The starting design is a nanobody modelled against human BTB/POZ domain-containing protein 19 (BTBD19), which it meets with its CDR loops and part of its framework.

Target sequence: MEPLGLVVHGKAEPFSAALRSLVNNPRYSDVCFVVGQERQEVFAHRCLLACRCNFFQRLLGTEPGPGVPSPVVLSTVPTEAFLAVLEFLYTNSVKLYRHSVLEVLTAAVEYGLEELRELCLQFVVKVLDVDLVCEALQVAVTFGLGQLQERCVAFIEAHSQEALRTRGFLELSAAALLPLLRSDKLCVDEAELVRAARSWARVGAAVLERPVAEVAAPVVKELRLALLAPAELSALEEQNRQEPLIPVEQIVEAWKCHALRRGDEARGAPCRRRRGTLPREHHRFLDLSFK

Starting nanobody: EVQLVESGGGLVQAGGSLRLFCAASGFTVSDQYMAWLRQAPGKRREWVALIYSGGTTDYADSVKDRFTISRDNAKNTVSLQMNSLKPEDTAIYFCAKRAYRSAWGFYDHWGQGTQVTVSS

Structure prediction before any mutation:
Amino acid sequence: MEPLGLVVHGKAEPFSAALRSLVNNPRYSDVCFVVGQERQEVFAHRCLLACRCNFFQRLLGTEPGPGVPSPVVLSTVPTEAFLAVLEFLYTNSVKLYRHSVLEVLTAAVEYGLEELRELCLQFVVKVLDVDLVCEALQVAVTFGLGQLQERCVAFIEAHSQEALRTRGFLELSAAALLPLLRSDKLCVDEAELVRAARSWARVGAAVLERPVAEVAAPVVKELRLALLAPAELSALEEQNRQEPLIPVEQIVEAWKCHALRRGDEARGAPCRRRRGTLPREHHRFLDLSFK
Amino acid sequence: EVQLVESGGGLVQAGGSLRLFCAASGFTVSDQYMAWLRQAPGKRREWVALIYSGGTTDYADSVKDRFTISRDNAKNTVSLQMNSLKPEDTAIYFCAKRAYRSAWGFYDHWGQGTQVTVSS
Repeated sequence: MEPLGLVVHGKAEPFSAALRSLVNNPRYSDVCFVVGQERQEVFAHRCLLACRCNFFQRLLGTEPGPGVPSPVVLSTVPTEAFLAVLEFLYTNSVKLYRHSVLEVLTAAVEYGLEELRELCLQFVVKVLDVDLVCEALQVAVTFGLGQLQERCVAFIEAHSQEALRTRGFLELSAAALLPLLRSDKLCVDEAELVRAARSWARVGAAVLERPVAEVAAPVVKELRLALLAPAELSALEEQNRQEPLIPVEQIVEAWKCHALRRGDEARGAPCRRRRGTLPREHHRFLDLSFK
Repeated sequence: EVQLVESGGGLVQAGGSLRLFCAASGFTVSDQYMAWLRQAPGKRREWVALIYSGGTTDYADSVKDRFTISRDNAKNTVSLQMNSLKPEDTAIYFCAKRAYRSAWGFYDHWGQGTQVTVSS
């Protein structure tokens, strides 16, 4: 006969509130972080961090030695996201907001906090909208979050025109932009997509201090120039002379498709329509090339 | 050459309203994520409201349903309508432009701030 024992529980809220009062509180603190570009001081408690997080266990376990403690610099995480991580570690709960959840998710991935990562992913999906989706896609591609990536791509396919006009679109890496440009499900005409790609490349060129054409090189082959009408392709050539975006060879291949009334079979994609492709007279000839 | 200039602060009785303005130069506000933050005496700067480039808005819990962020693209301004003001809303209010992700951090440009004082 086993001894009787009963696990009893105190009230969760007063316990959580007591621990929350220690977040960024110098009282009893034994480590100071200097966080973000603002270099804001954040006070913390090593025991709570180390027992809840292997990243902090390893980071803090190399200190302290005797003497004056040196601040720990975390220059890449925004202060708001770092404070959210601390609140989660201290209280096992945190309020998430649309404006900061992607930074909290990034910190959760980098610090190996699997439960917080999953909670952030659920929240991102719940609040996903046109203004957030491209930034969410970028995070998903950066960290290999396949389910989030698929959800973001599907959302953009359904809201293509609005999504392509967002600041988040302009911030995408080439690696994040490629899945979008490869999609037959985009609800946008190819002429508009070419304009969106040029805008994207201009922002990248300004940030990286590199030519627009060099920034665009990884993605431009996914543009389906054969879908453009001859007048549109001619206008693109003029724009390309003034601000090079697309290799002349690719434009020549689009003219060749018009002249021969054939698609580019070697790529399989250059003349295949998207969901949002507006009809043009010559498209009937390109369809014959597929069959 | 990015500048943000706040205005519209002042003294108001509890329950009253104020509208803050932020005039932007050197960039187009509709292309950016714009925010209002505030700093009460003895406290750290905290986020209040955000407007995304597509027009979506977010608010801190403490101001939700009382404050409204908006922009006027023709005047290149951002505003914050503050209703049902409380003494705890007393702070210096800052307009800020959100940084691109590659720049690390939330905000890369700030105004000088405008003082809002709510008397009880």

Residues are numbered sequentially along each chain, not by an antibody scheme. CDR1 lies by target Arg167, CDR2 covers target Arg98 and Asp131, and CDR3 stretches from target Pro78 to Val203. All structures and effects on binding come from a computational model's view of the interface, not from measurement.

## Design 1: A99N and Y100E

What happens when CDR3 takes A99N and Y100E together?

The design is predicted to bind worse, so the start remains the running best. Binder Ala99 had a backbone hydrogen bond to target Arg167, and Tyr100 lay against target Arg167, Glu171 and Val203. The variant has no reliable placement. An acid near Glu171 may be unfavorable, but neither substitution is tested alone.

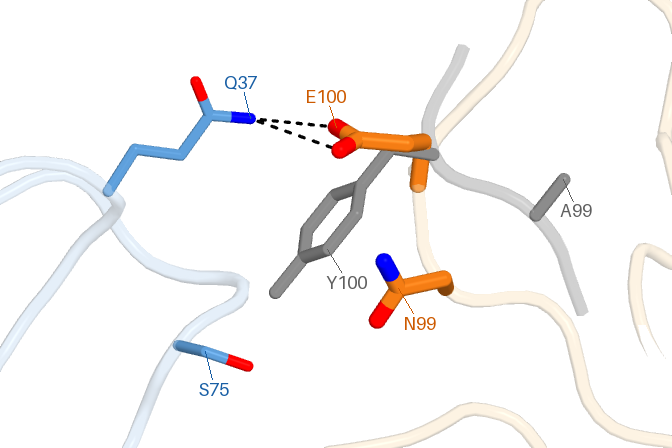
A99N and Y100E near target Gln37 and Ser75, with the old binder laid onto the new pose; old side chains are gray, new ones orange and target residues blue. Dashes in these pictures mark polar contacts in a single prediction; the text counts only contacts that most of the models share.

## Design 2: Y33E and T57W

How does Y33E in CDR1 fare alongside T57W in CDR2?

The pair scores below the running best and is dropped. Binder Tyr33 rested on target Glu135 and Arg167 and hydrogen-bonded to the Asp131 backbone, while Thr57 only grazed target Arg98. The new pose is too uncertain to show which substitution matters.

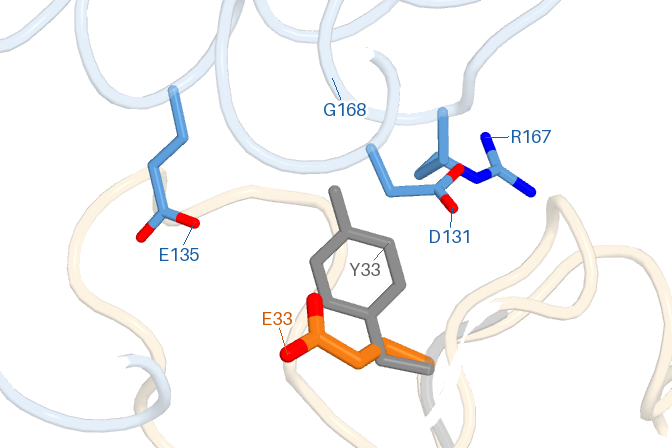
Y33E with target Asp131, Glu135, Arg167 and Gly168.

## Design 3: A99N and F106N

What follows from combining A99N with F106N in CDR3?

Computed binding goes down, and the start stays in place. The binder gives up Phe106, which leaned on target Pro78, and no dependable pose emerges. A99N also appears in design 1, making it a suspect without proving it responsible.

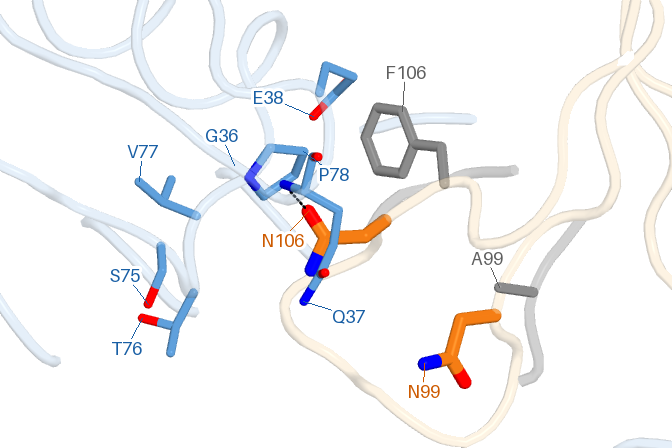
A99N and F106N with target Gln37, Glu38, Thr76 and Pro78.

## Design 4: A99G and F106T

What if those positions take A99G and F106T?

This design comes out far ahead in the prediction and becomes the running best. Binder Gly99 keeps the backbone bond to target Arg167, and Thr106 sits against target Gln37, whereas phenylalanine met Pro78. Binder Gly55 gains a backbone bond to target Asp131, though Tyr33 loses its bond there and binder Arg98 loses a salt bridge to target Glu103. Smaller side chains may let CDR3 settle more comfortably, but the credit belongs to the pair.

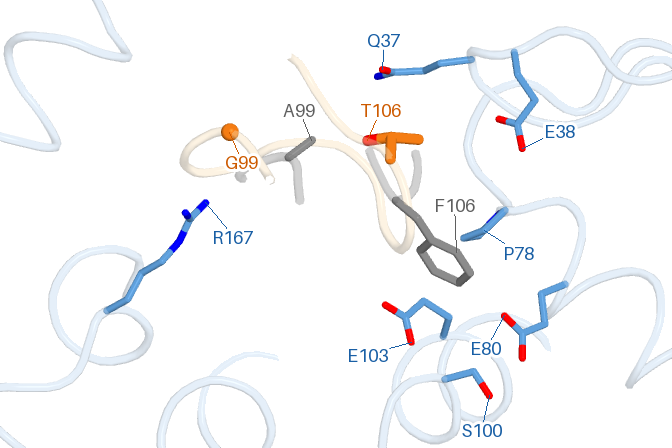
A99G and F106T with target Gln37, Pro78, Glu103 and Arg167.

## Design 5: Y33S

How does the interface respond to Y33S in CDR1?

The modelled interface deteriorates, so the binder keeps Tyr33. Serine hydrogen-bonds to target Arg167 but does not reproduce the ring's packing against it and Glu135. Binder Gln32 and Arg98 also lose their bonds to Arg167, which may outweigh the contacts gained elsewhere.

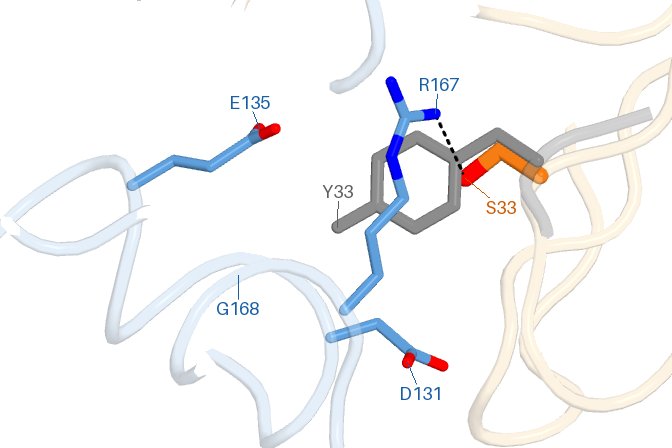
Y33S with target Asp131, Glu135 and Arg167.

## Design 6: T56A

What does T56A do in CDR2?

Predicted binding is about the same, and the running best stands. Alanine loses threonine's side-chain hydrogen bond to target Asp131 while preserving the backbone bond and packing. The lost bond seems dispensable, or is offset by new contacts such as binder Trp104 bonding to target Glu80.

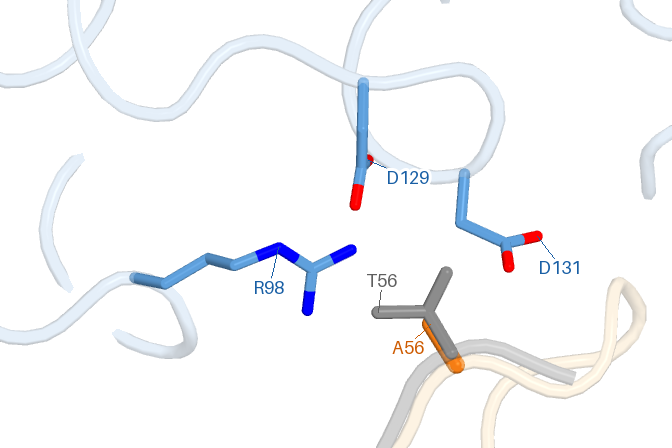
T56A with target Arg98, Asp129 and Asp131.

## Design 7: T56S

What does T56S do at the same spot?

It scores above the running best and is carried forward. Binder Ser56 retains the hydrogen bonds to target Asp131 and also reaches target Arg98, as does the backbone of binder Thr57, although Gly55 releases Asp131. A hydroxyl without threonine's methyl group may fit more easily between these charged residues.

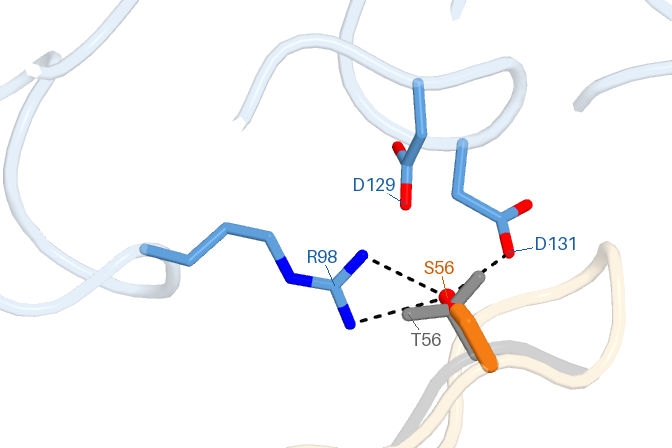
T56S with target Arg98, Asp129 and Asp131.

## Design 8: W104Y

How does the aromatic swap W104Y in CDR3 compare?

It comes out roughly level in the prediction and is not kept. In the running best, binder Trp104 lies against target Glu103. Tyrosine does too, adding a backbone bond to it, contact with target His99 and Ser100, and a hydrogen bond to His99. The contacts do not explain why these additions bring no advantage.

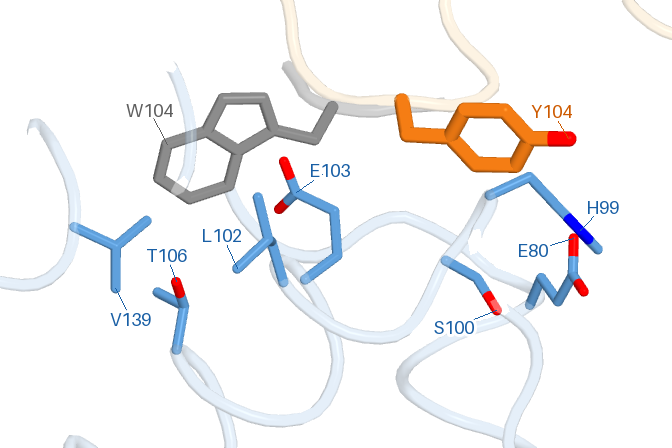
W104Y with target Glu80, His99, Ser100 and Glu103.

## Design 9: R101W

What is the effect of R101W in CDR3?

Computed binding goes up, giving a new running best. Binder Arg101 offered only a backbone bond to target Glu171. Tryptophan preserves it, bonds to the Glu171 backbone and spreads over target Glu171, Val203, Gly204 and Val207. Its broad ring probably suits this largely nonpolar helical patch better than a charged chain does.

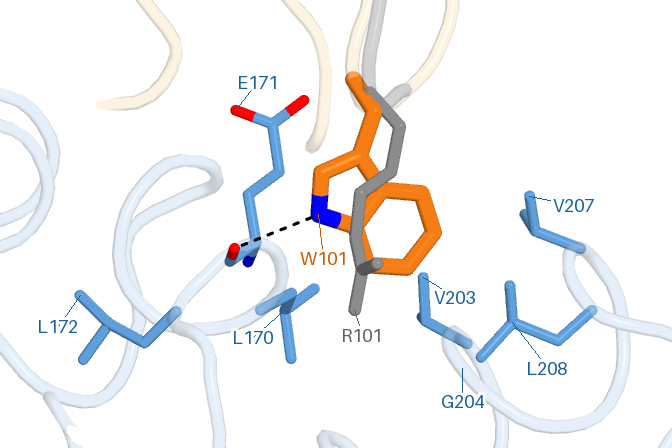
R101W with target Glu171, Val203, Gly204 and Val207.

## Design 10: D58Y

Where does D58Y in CDR2 leave the design?

It falls far behind in the prediction and is discarded. Binder Asp58 formed a salt bridge with target Arg98 and nestled against that residue and His99. With tyrosine, the model finds no trustworthy pose. The lost charge pairing is a likely cause, though added bulk could contribute.

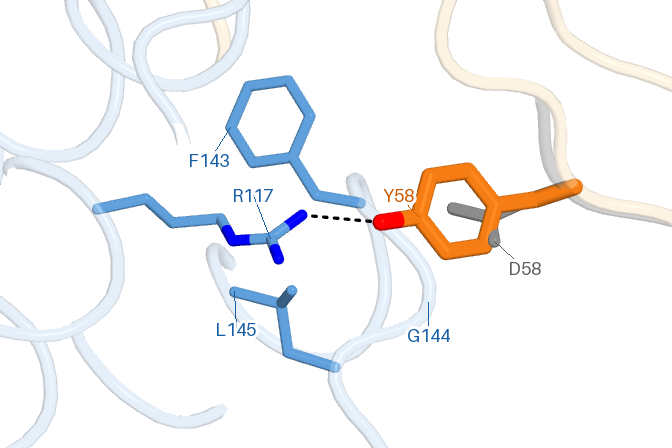
D58Y with the old binder laid onto the new pose, showing target Arg117, Phe143, Gly144 and Leu145.

## Design 11: A103R

What comes of A103R in CDR3?

The modelled interface improves, and the substitution joins the running best. Binder Ala103 scarcely reached target Pro78 and Glu103. Arginine lies along both, forms a salt bridge with Glu103 and hydrogen-bonds to the backbone of target Thr76. Neighboring binder Trp104 gains contacts with target Pro78 and Glu80. Length and positive charge appear to suit this acidic area.

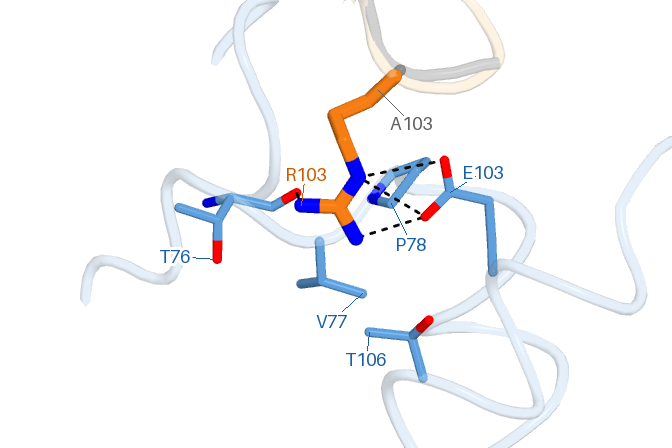
A103R with target Thr76, Pro78 and Glu103.

## Design 12: Y33N

How does Y33N fare in CDR1?

Computed binding hardly moves, and binder Tyr33 stays. Asparagine gives up the hydrogen bond and packing with target Glu135 but still rests on target Arg167. Serine lacked that packing, so it may matter more than the ring itself, although serine was tried in an earlier background.

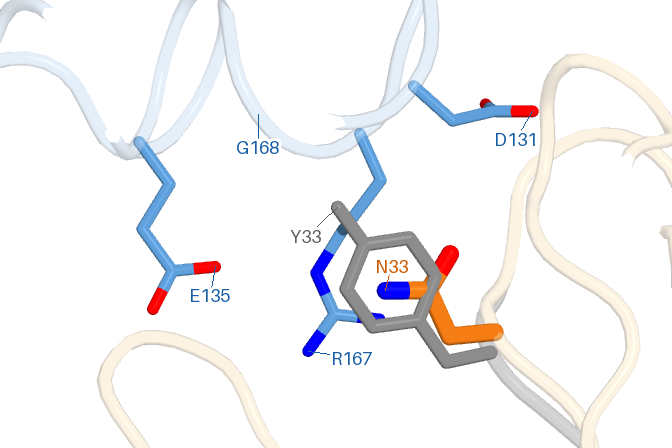
Y33N with target Asp131, Glu135 and Arg167.

## Design 13: R98Q

What happens with R98Q in the binder's CDR3?

The design scores about even with the running best, which is retained. Glutamine keeps the backbone bond to target Arg167 and removes a positive charge beside it. Any relief may be cancelled by losses elsewhere, including binder Gln32's bond to Arg167.

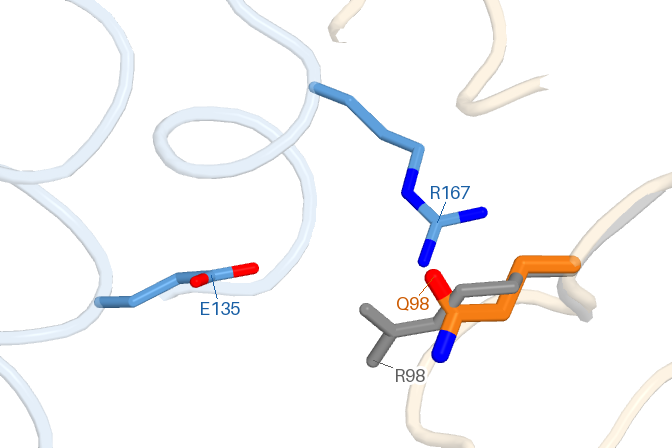
R98Q with target Glu135 and Arg167.

## Design 14: W104E

How does W104E in CDR3 compare?

It is predicted to bind worse, so binder Trp104 remains. Glutamate still touches target His99 and Glu103, but loses tryptophan's packing on Pro78 and Glu80 and its hydrogen bond to Glu80. Negative charge now sits near that acid. Since tyrosine was tolerated, repulsion, loss of the ring, or both could explain the drop.

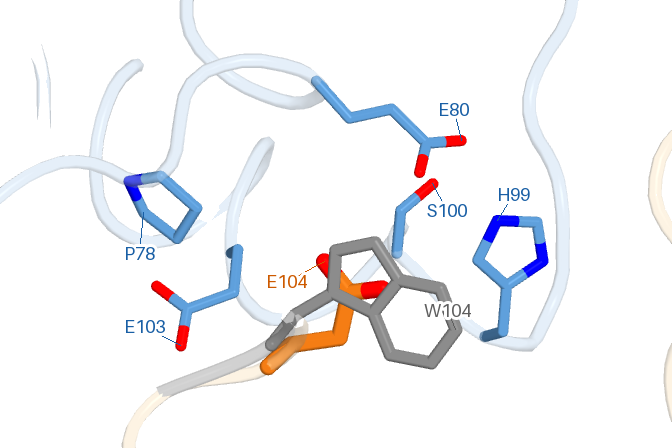
W104E with target Pro78, Glu80, His99 and Glu103.

## The overall best

Design 11 carries T56S, A99G, R101W, A103R and F106T, and is predicted to bind far better than the start, with a confidently modelled interface.

Its sequence: EVQLVESGGGLVQAGGSLRLFCAASGFTVSDQYMAWLRQAPGKRREWVALIYSGGSTDYADSVKDRFTISRDNAKNTVSLQMNSLKPEDTAIYFCAKRGYWSRWGTYDHWGQGTQVTVSS

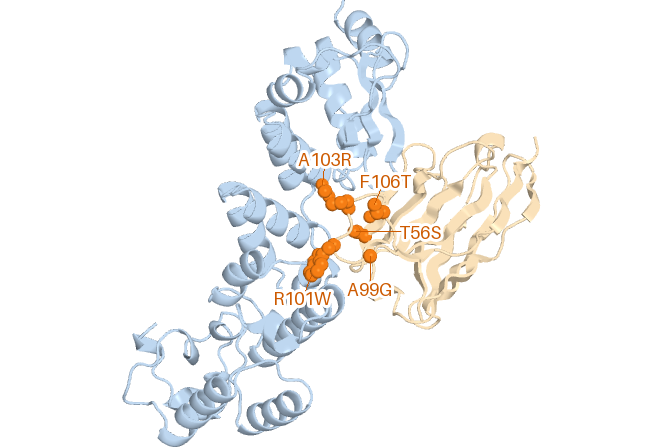
The final complex, with the target pale blue, the binder pale orange and side chains that differ from the start as orange spheres.

## What BTBD19 wants from a binder

In CDR2, the predictions favor a small hydroxyl side chain at binder position 56, linking target Arg98 and Asp131, and an acid at 58 to pair with that arginine.

In CDR3, they favor aromatic rings at 100 and 101 over the target surface around Glu171, Val203 and Val207, a long positive side chain at 103 facing target Glu103, and tryptophan or tyrosine at 104. Binder Gly99 and Thr106 are favored as a pair. Target Arg167 is held by the binder backbone at 98 and 99 and by packing from position 33, where tyrosine or asparagine serves.

The predictions argue against serine at binder position 33, tyrosine at 58 and glutamate at 104. They also disfavor Y33E with T57W, and A99N with either Y100E or F106N, though only as combinations.